Designing a minibinder against a Lactobacillus acetyltransferase

A tryptophan in a loop is the landmark of this site on ribosomal-protein-alanine acetyltransferase from Lactobacillus. The site also takes in charged helical residues and strands bearing arginines and aromatic rings. Structures and outcomes here are computed rather than measured, so every binding effect is a prediction.

The target sequence: MEVFSNAPSAFPPRRPVIGGQEYCLRRADRDDIYQILLLEKEVYQGQLPWSQKIFAKELRRRDSLYLLLYFGSYLVGMVGCRFRFYQAHITYLAVVPQLQGRGLGTYLLTVILNEVKKQDLNKVTLEVRVENKKAQALYRHLGFRDNFIRRNYYTNVDRPDSDGLNMICDLRKKNYCQW

The 94-residue starting binder, which is the current lead until a variant surpasses it: DQEEEAERIIDKLFEYLEENPENFLDLVDFDKYKELKEIVFPLDEEDKYQIIITIYEAKNEPSEKLLVDVITKNLPGFPMFVLIPEEELEEVKN

Modelled complex:
Amino acid sequence: MEVFSNAPSAFPPRRPVIGGQEYCLRRADRDDIYQILLLEKEVYQGQLPWSQKIFAKELRRRDSLYLLLYFGSYLVGMVGCRFRFYQAHITYLAVVPQLQGRGLGTYLLTVILNEVKKQDLNKVTLEVRVENKKAQALYRHLGFRDNFIRRNYYTNVDRPDSDGLNMICDLRKKNYCQW
Amino acid sequence: DQEEEAERIIDKLFEYLEENPENFLDLVDFDKYKELKEIVFPLDEEDKYQIIITIYEAKNEPSEKLLVDVITKNLPGFPMFVLIPEEELEEVKN
């Protein structure tokens, strides 16, 4: 009787075409950390929600999957997930601002949801800022529902902390189109 | 250190869940619970990165199990709601 990490042991690179443009999707490794930090700065207006040290630790975990979306040599998006028991938790989703609204976030989420389903996991959770209505709408479209609120979950520098909304998707009731 | 102590408590929760997976909850009605203790484990000098373990007891009903909520603030984690017997947590609760 083992409590297994159900993260995939391998993730072969893919070359999706999204909105007429070809990308490369592949598993992150430690050599990507510099590019990941640049992505963070671009998405979070010069700030780093997670430090280099945190990414270095996270990318070594056997119970996680982090995927990078490249356009040529340019990192444009990232999604991360942890796998435990009968659930998965999406830990990270980012797409560069200039390519938002073009289906890249939907693609990255769909890939993760399909991987969770392949591992026979039932449920996926995530947190999102309560004020981020656009991201919440995307998650609801993909089958996530509101679960509960965590007060003061997100630290802010020059304003009060923001609440987080936990959302949950029950994969036993869903079919997702493959990419 | 703080991270090591937090991980010890989390490991205890996982050990219990290996034999009692039904006590890993998706959803909690917090109106039915009263907070007993909140333990904050800061992992950096600026207290940006934290593990927070909050222990609750049921309101208005006797119960031998406590609800444990594990939060990772501003860092990657896996959120957990665990129902666990009080005796498994005696050293943490006190």
């Amino acid at each position: 009787m083992e409590v297994f990490s159900n993260a995939p042991s391998a993730f072969p690179p893919r070359r999706p075409v999204i909105g007429g443009q070809e990308y490369c999707l592949r598993r992150a490794d430690r050599d990507d950390i510099y590019q990941i930090l640049l992505l963070e700065k671009e998405v979070y207006q010069g700030q780093l929600p997670w430090s280099q040290k945190i990414f270095a630790k996270e990318l070594r975990r056997r119970d996680s999957l982090y995927l990078l979306l490249y356009f040529g040599s340019y990192l444009v998006g990232m999604v991360g997930c942890r796998f435990r028991f009968y659930q998965a938790h999406i830990t990270y989703l980012a797409v560069v601002p200039q390519l938002q609204g073009r289906g890249l976030g939907t693609y990255l989420l769909t890939v993760i949801l399909n991987e969770v389903k392949k591992q026979d996991l039932n449920k996926v959770t995530l947190e999102v800022r309560v004020e981020n209505k656009k991201a919440q709408a995307l998650y609801r479209h993909l089958g996530f529902r509101d679960n509960f609120i965590r007060r003061n979950y997100y630290t802010n520098v020059d304003r009060p902390d923001s609440d987080g909304l936990n959302m949950i998707c029950d994969l036993r009731k869903k079919n997702y189109c493959q990419w | 250190d703080q991270e090591e102590e937090a991980e010890r408590i989390i490991d205890k929760l996982f050990e219990y869940l290996e034999e009692n997976p039904e006590n890993f909850l998706d959803l909690v009605d917090f109106d039915k619970y009263k907070e007993l203790k909140e333990i904050v484990f800061p992992l950096d000098e600026e207290d940006k990165y934290q593990i927070i373990i909050t222990i609750y007891e049921a309101k208005n009903e006797p119960s031998e199990k406590l609800l444990v909520d594990v939060i990772t603030k501003n860092l990657p984690g896996f959120p957990m709601f665990v129902l666990i017997p009080e005796e498994e947590l005696e050293e943490v609760k006190n």

Trial 1 is K73T/F78V. The binder's strand residue Lys73 hydrogen-bonds to the target's Asn152 backbone, rests on Tyr153 and pairs with Asp161. The binder's loop residue Phe78 nestles among target Arg82, Phe83, Arg84, Gln87, Ala88 and His89. Is the pair deleterious to predicted binding?

Prediction: Yes, severely. The variant has no reliable placement on the target. Both replacements are smaller and may fail to reach the old partners, but neither can be blamed individually.

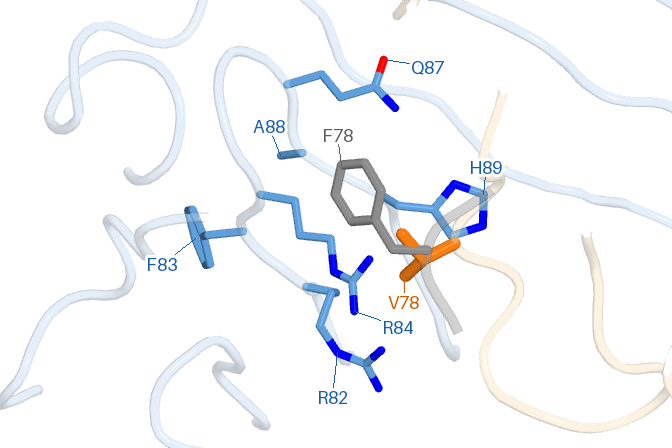
F78V among target Arg82, Phe83, Arg84, Gln87, Ala88 and His89, with the old side chain gray, the new one orange and target residues blue. These views use one predicted model apiece and draw its polar contacts as dashes; the text goes by what most predictions agree on, which may be fewer bonds.

Trial 2 is L17K/L27Y. Leu17, in the binder's first helix, lies against target Phe85, while loop residue Leu27 grazes target Asn147. Is this variant an improvement or a regression in modelled binding?

Prediction: A regression. Lys17 hydrogen-bonds to target Gln87, and Tyr27 only brushes target Phe148. Binder Glu7 gains salt bridges, but binder Phe24 leaves target Phe85. Reduced nonpolar cover on that ring may be the cost, though the edits are not separated.

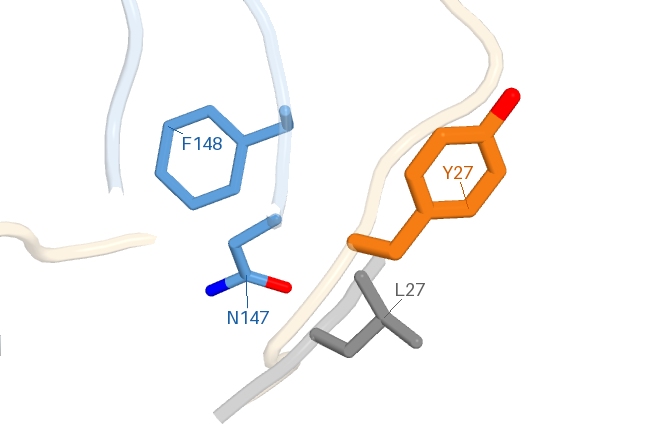
L27Y beside target Asn147 and Phe148.

Trial 3 is Y49H/P76A. Tyr49, in the binder's second strand, touches target Ile54 and hydrogen-bonds to the target's Ser51 backbone. Loop residue Pro76 sits against target Trp50, Ile54 and Glu58. Should we expect this variant to be affinity-enhancing, affinity-reducing or neutral?

Prediction: Affinity-reducing. No dependable bound arrangement emerges. Both edits shrink side chains that meet target Ile54, so poorer packing is plausible, with either or both responsible.

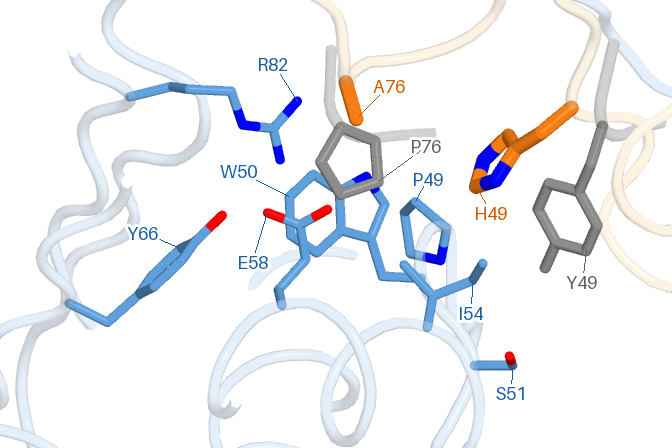
P76A and Y49H near target Trp50, Ser51, Ile54 and Glu58.

Trial 4 is E18K/L75G. Glu18, in the binder's first helix, skims target Val3, and loop residue Leu75 lightly meets target Trp50 and Ile54. Does the pair bring about stronger predicted binding?

Prediction: Yes, much stronger, and this variant becomes the current lead. Lys18 lies against target Phe4 and Phe85, while Gly75 just reaches target Trp50. Binder Asp44 gains a salt bridge to target Lys53, although some hydrogen bonds to the target backbone disappear. Lysine's long, positively tipped chain may suit aromatic rings, and glycine may relax the loop, but the credit belongs to the pair.

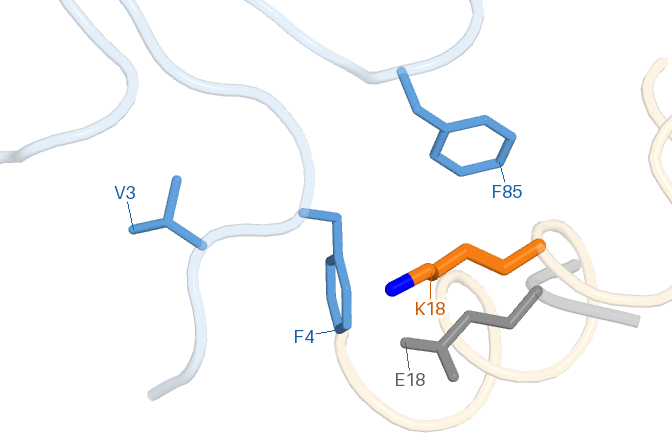
E18K with target Val3, Phe4 and Phe85.

Trial 5 is D69M/M80S. Asp69, in the binder's third strand, forms a salt bridge with target Arg150. Met80, in the fourth, grazes target Tyr86. Are these edits deleterious to modelled binding?

Prediction: Yes, highly deleterious, and the binder's placement becomes uncertain. Methionine cannot replace the charge pairing, and serine might weaken its strand. Either could contribute.

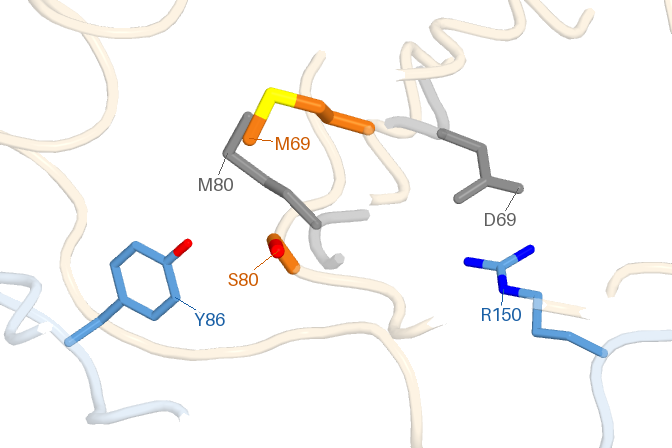
D69M and M80S laid onto the earlier design's pose, with target Tyr86 and Arg150.

Trial 6 is P42V. Pro42, in the binder's first strand, makes no lasting contact with the target. Is the variant an improvement or a regression in expected binding?

Prediction: A large regression, with no convincing bound arrangement. Interface contacts do not explain this. Perhaps proline helps shape the binder's own fold.

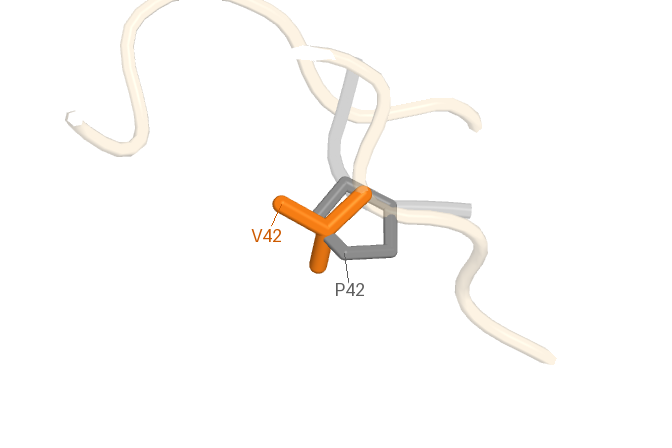
P42V laid onto the earlier design's pose, with no target residue close enough to draw.

Trial 7 is L27G. In the current lead, this loop leucine rests on target Phe148. Does the edit enhance predicted affinity, reduce it or leave it alone?

Prediction: It enhances affinity, and L27G joins the current lead. Gly27 only skims target Asn147 and Phe148, but binder Glu7 gains a salt bridge to target Arg84, and binder Pro76 reaches target Thr91. A smaller, more flexible residue may let the binder settle better, which is compatible with bulky tyrosine appearing in a losing pair.

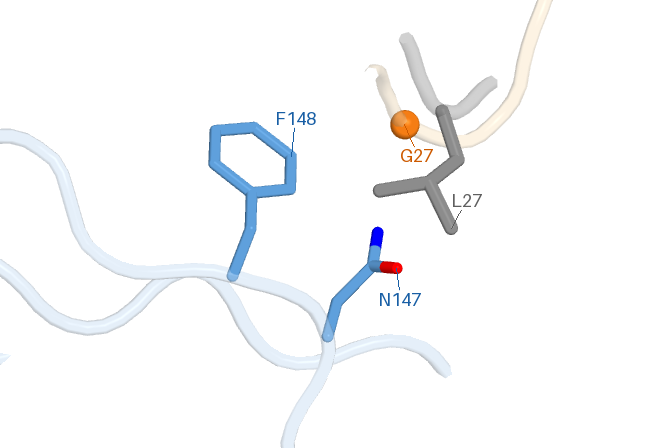
L27G beside target Asn147 and Phe148.

Trial 8 is I71V. Ile71, in the binder's third strand, leans on target Arg150. Does the edit yield stronger computed binding?

Prediction: No, it roughly matches the current lead and is not kept. Val71 touches target Arg150 and Tyr153, while some contacts elsewhere lapse. Both side chains are branched and suit strands, so either seems adequate.

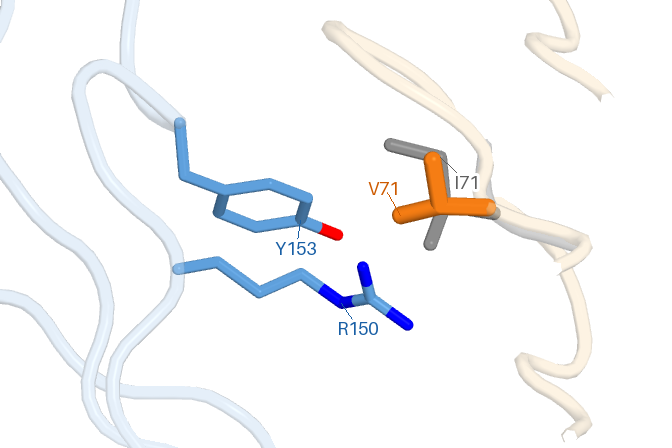
I71V with target Arg150 and Tyr153.

Trial 9 is K48G. Lys48, in the binder's second strand, has no persistent target partner in the current lead. Is removing its side chain deleterious to predicted binding?

Prediction: No, it is neutral, and the current lead stands. Gly48 likewise finds no partner, while binder Pro21 picks up target Phe85. The lysine appears dispensable.

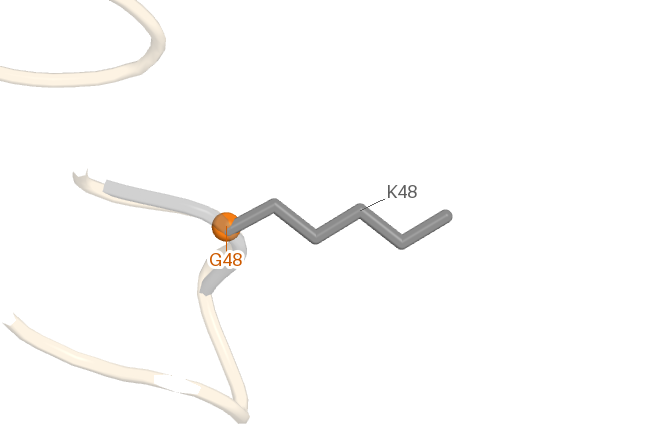
K48G, with no target residue near enough to show.

Trial 10 is Y49D/I71V. On the binder's strands, Tyr49 meets target Ile54 and Ile71 meets target Arg150. For modelled binding, is this an improvement or a regression?

Prediction: Neither. It performs on par and is set aside. Asp49 still meets target Ile54, and Val71 touches target Arg150 and Tyr153. The shorter side chains apparently preserve enough packing.

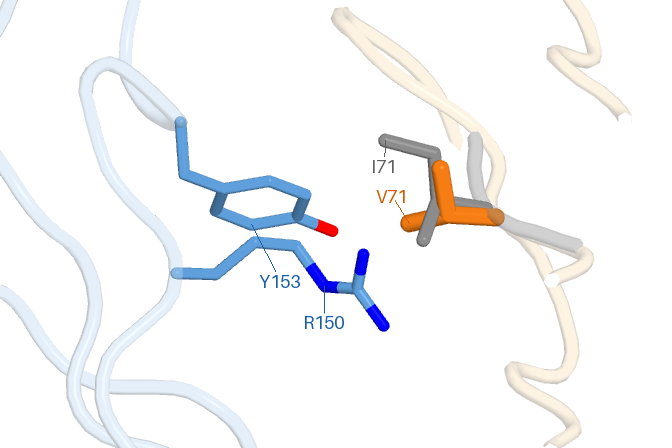
I71V against target Arg150 and Tyr153.

Trial 11 is V70T. Val70, in the binder's third strand, does not consistently touch the target. Would you class the expected effect as affinity-enhancing, affinity-reducing or neutral?

Prediction: Sharply affinity-reducing, leaving no trustworthy placement. No direct contact accounts for it. Threonine resembles valine in shape but has a hydroxyl, which may disturb the binder's packing behind this interface strand.

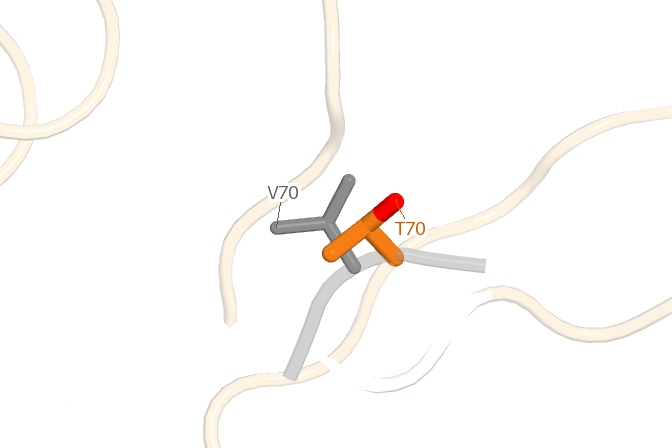
V70T laid onto the earlier design's pose, with no target residue within drawing range.

Trial 12 is Y49D alone, replacing the strand tyrosine that lies on target Ile54. Does it bring about stronger predicted binding?

Prediction: No, binding is about level with the current lead, which stays. Asp49 retains the contact with target Ile54, suggesting that this position needs no aromatic ring.

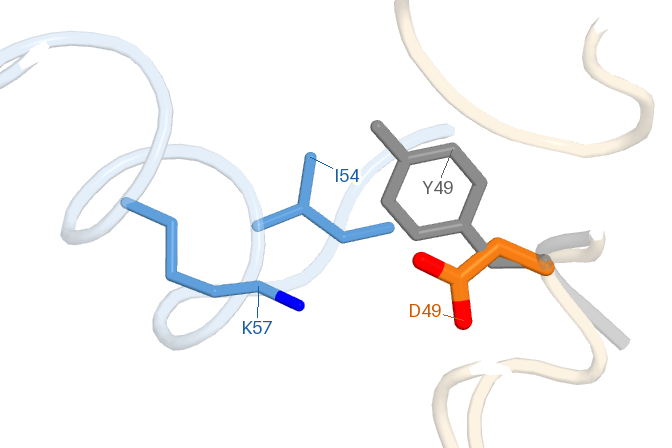
Y49D near target Ile54 and Lys57.

Trial 13 is A58E. Ala58, in the binder's second strand, has no regular contact with the target. Is the edit deleterious to computed binding?

Prediction: No, it is neutral and is not carried forward. Glu58 also has no steady target partner, so there is probably room for its charge but little to gain.

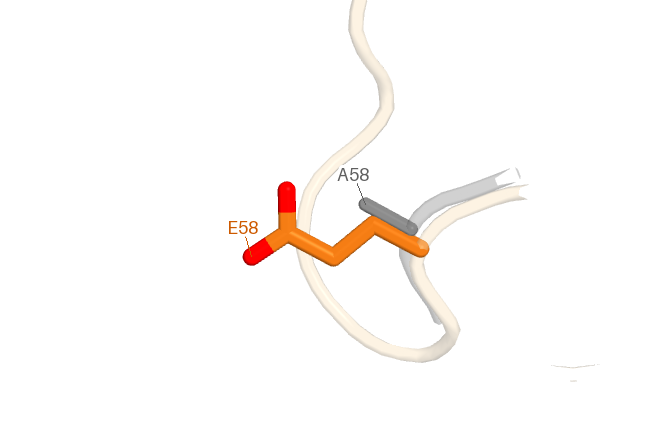
A58E, with no target residue close enough to appear.

Trial 14 is Y49D/N74G. Binder Tyr49 rests on target Ile54, and loop residue Asn74 hydrogen-bonds to target Thr155. Does predicted binding improve or regress?

Prediction: Neither, so the current lead holds. Asp49 keeps its packing, while Gly74 gives up the hydrogen bond and brushes target Pro49, Trp50 and Ile54. A new backbone hydrogen bond from binder Pro76 to target Arg82 may compensate.

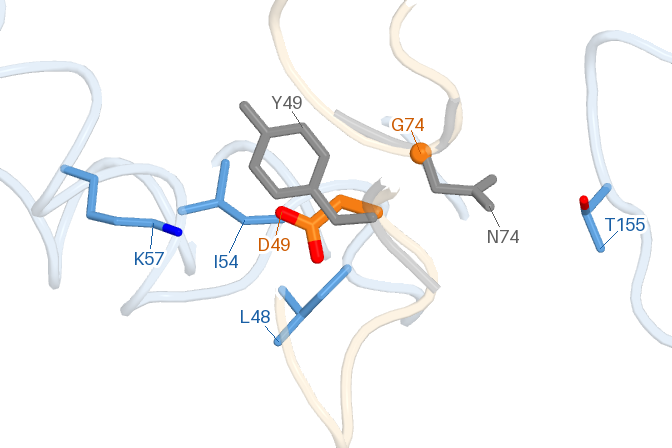
N74G and Y49D with target Leu48, Ile54, Lys57 and Thr155.

Trial 15 is P76K. The binder's loop proline now fits against target Trp50, Ile54, Glu58 and Thr91. Is the variant expected to be affinity-enhancing, affinity-reducing or neutral?

Prediction: Strongly affinity-reducing. Lys76 touches target Trp50, Thr91 and Tyr92, but no longer Ile54 or Glu58. Proline's compact ring probably both fills this spot and constrains the loop, which would also fit the decline with Y49H/P76A.

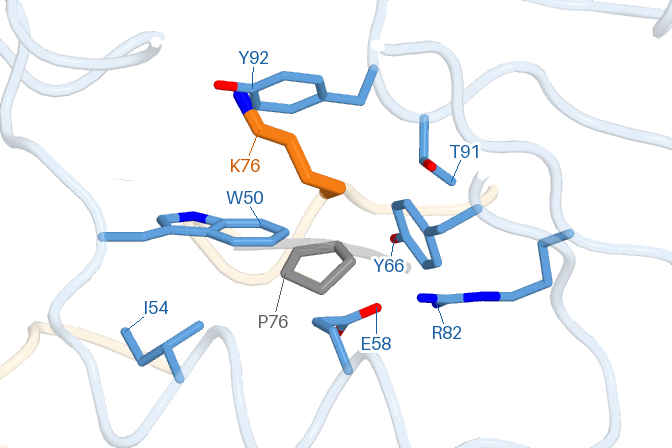
P76K among target Trp50, Ile54, Glu58, Thr91 and Tyr92.

Trial 16 is K73Y. The binder's strand lysine hydrogen-bonds to the target's Asn152 backbone and lies along target Tyr153. Does tyrosine give stronger modelled binding?

Prediction: No, it is comparable and is not adopted. Tyr73 loses the hydrogen bond but stays against target Tyr153, so packing may suffice. This casts suspicion on F78V in the first trial, though threonine might not pack as tyrosine does.

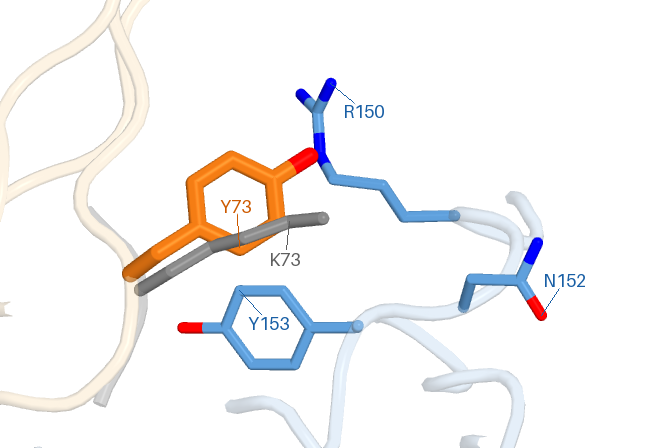
K73Y with target Arg150, Asn152 and Tyr153.

The best design overall comes from trial 7 and carries E18K/L27G/L75G. It is predicted to bind far better than the start, with a confidently modelled interface.

Its sequence: DQEEEAERIIDKLFEYLKENPENFLDGVDFDKYKELKEIVFPLDEEDKYQIIITIYEAKNEPSEKLLVDVITKNGPGFPMFVLIPEEELEEVKN

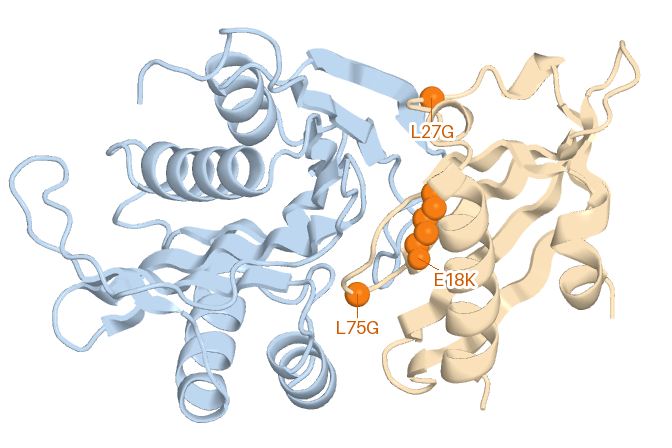
The final complex, with the target pale blue, the binder pale orange and the side chains changed by E18K/L27G/L75G as orange spheres.

What, then, does this target want? The predictions favor a binder loop with proline at 76 against target Trp50 and Ile54 and, less certainly, an aromatic ring at 78 beside target Arg82 and His89. Along the binder's third strand, they favor a branched nonpolar residue at 71, a side chain at 73 that covers target Tyr153, and probably an acid at 69 for target Arg150. They also favor glycine at 27 and, as a pair, lysine at 18 on target Phe85 with glycine at 75. In the best model, binder Glu3, Glu7, Asp26 and Asp44 answer the target's positive charges.

Binder positions 48, 49, 58 and 74 tolerate the replacements tried. The predictions argue against lysine at 76, and against assuming that a residue away from the target is free to change: binder Pro42 and Val70 are best preserved.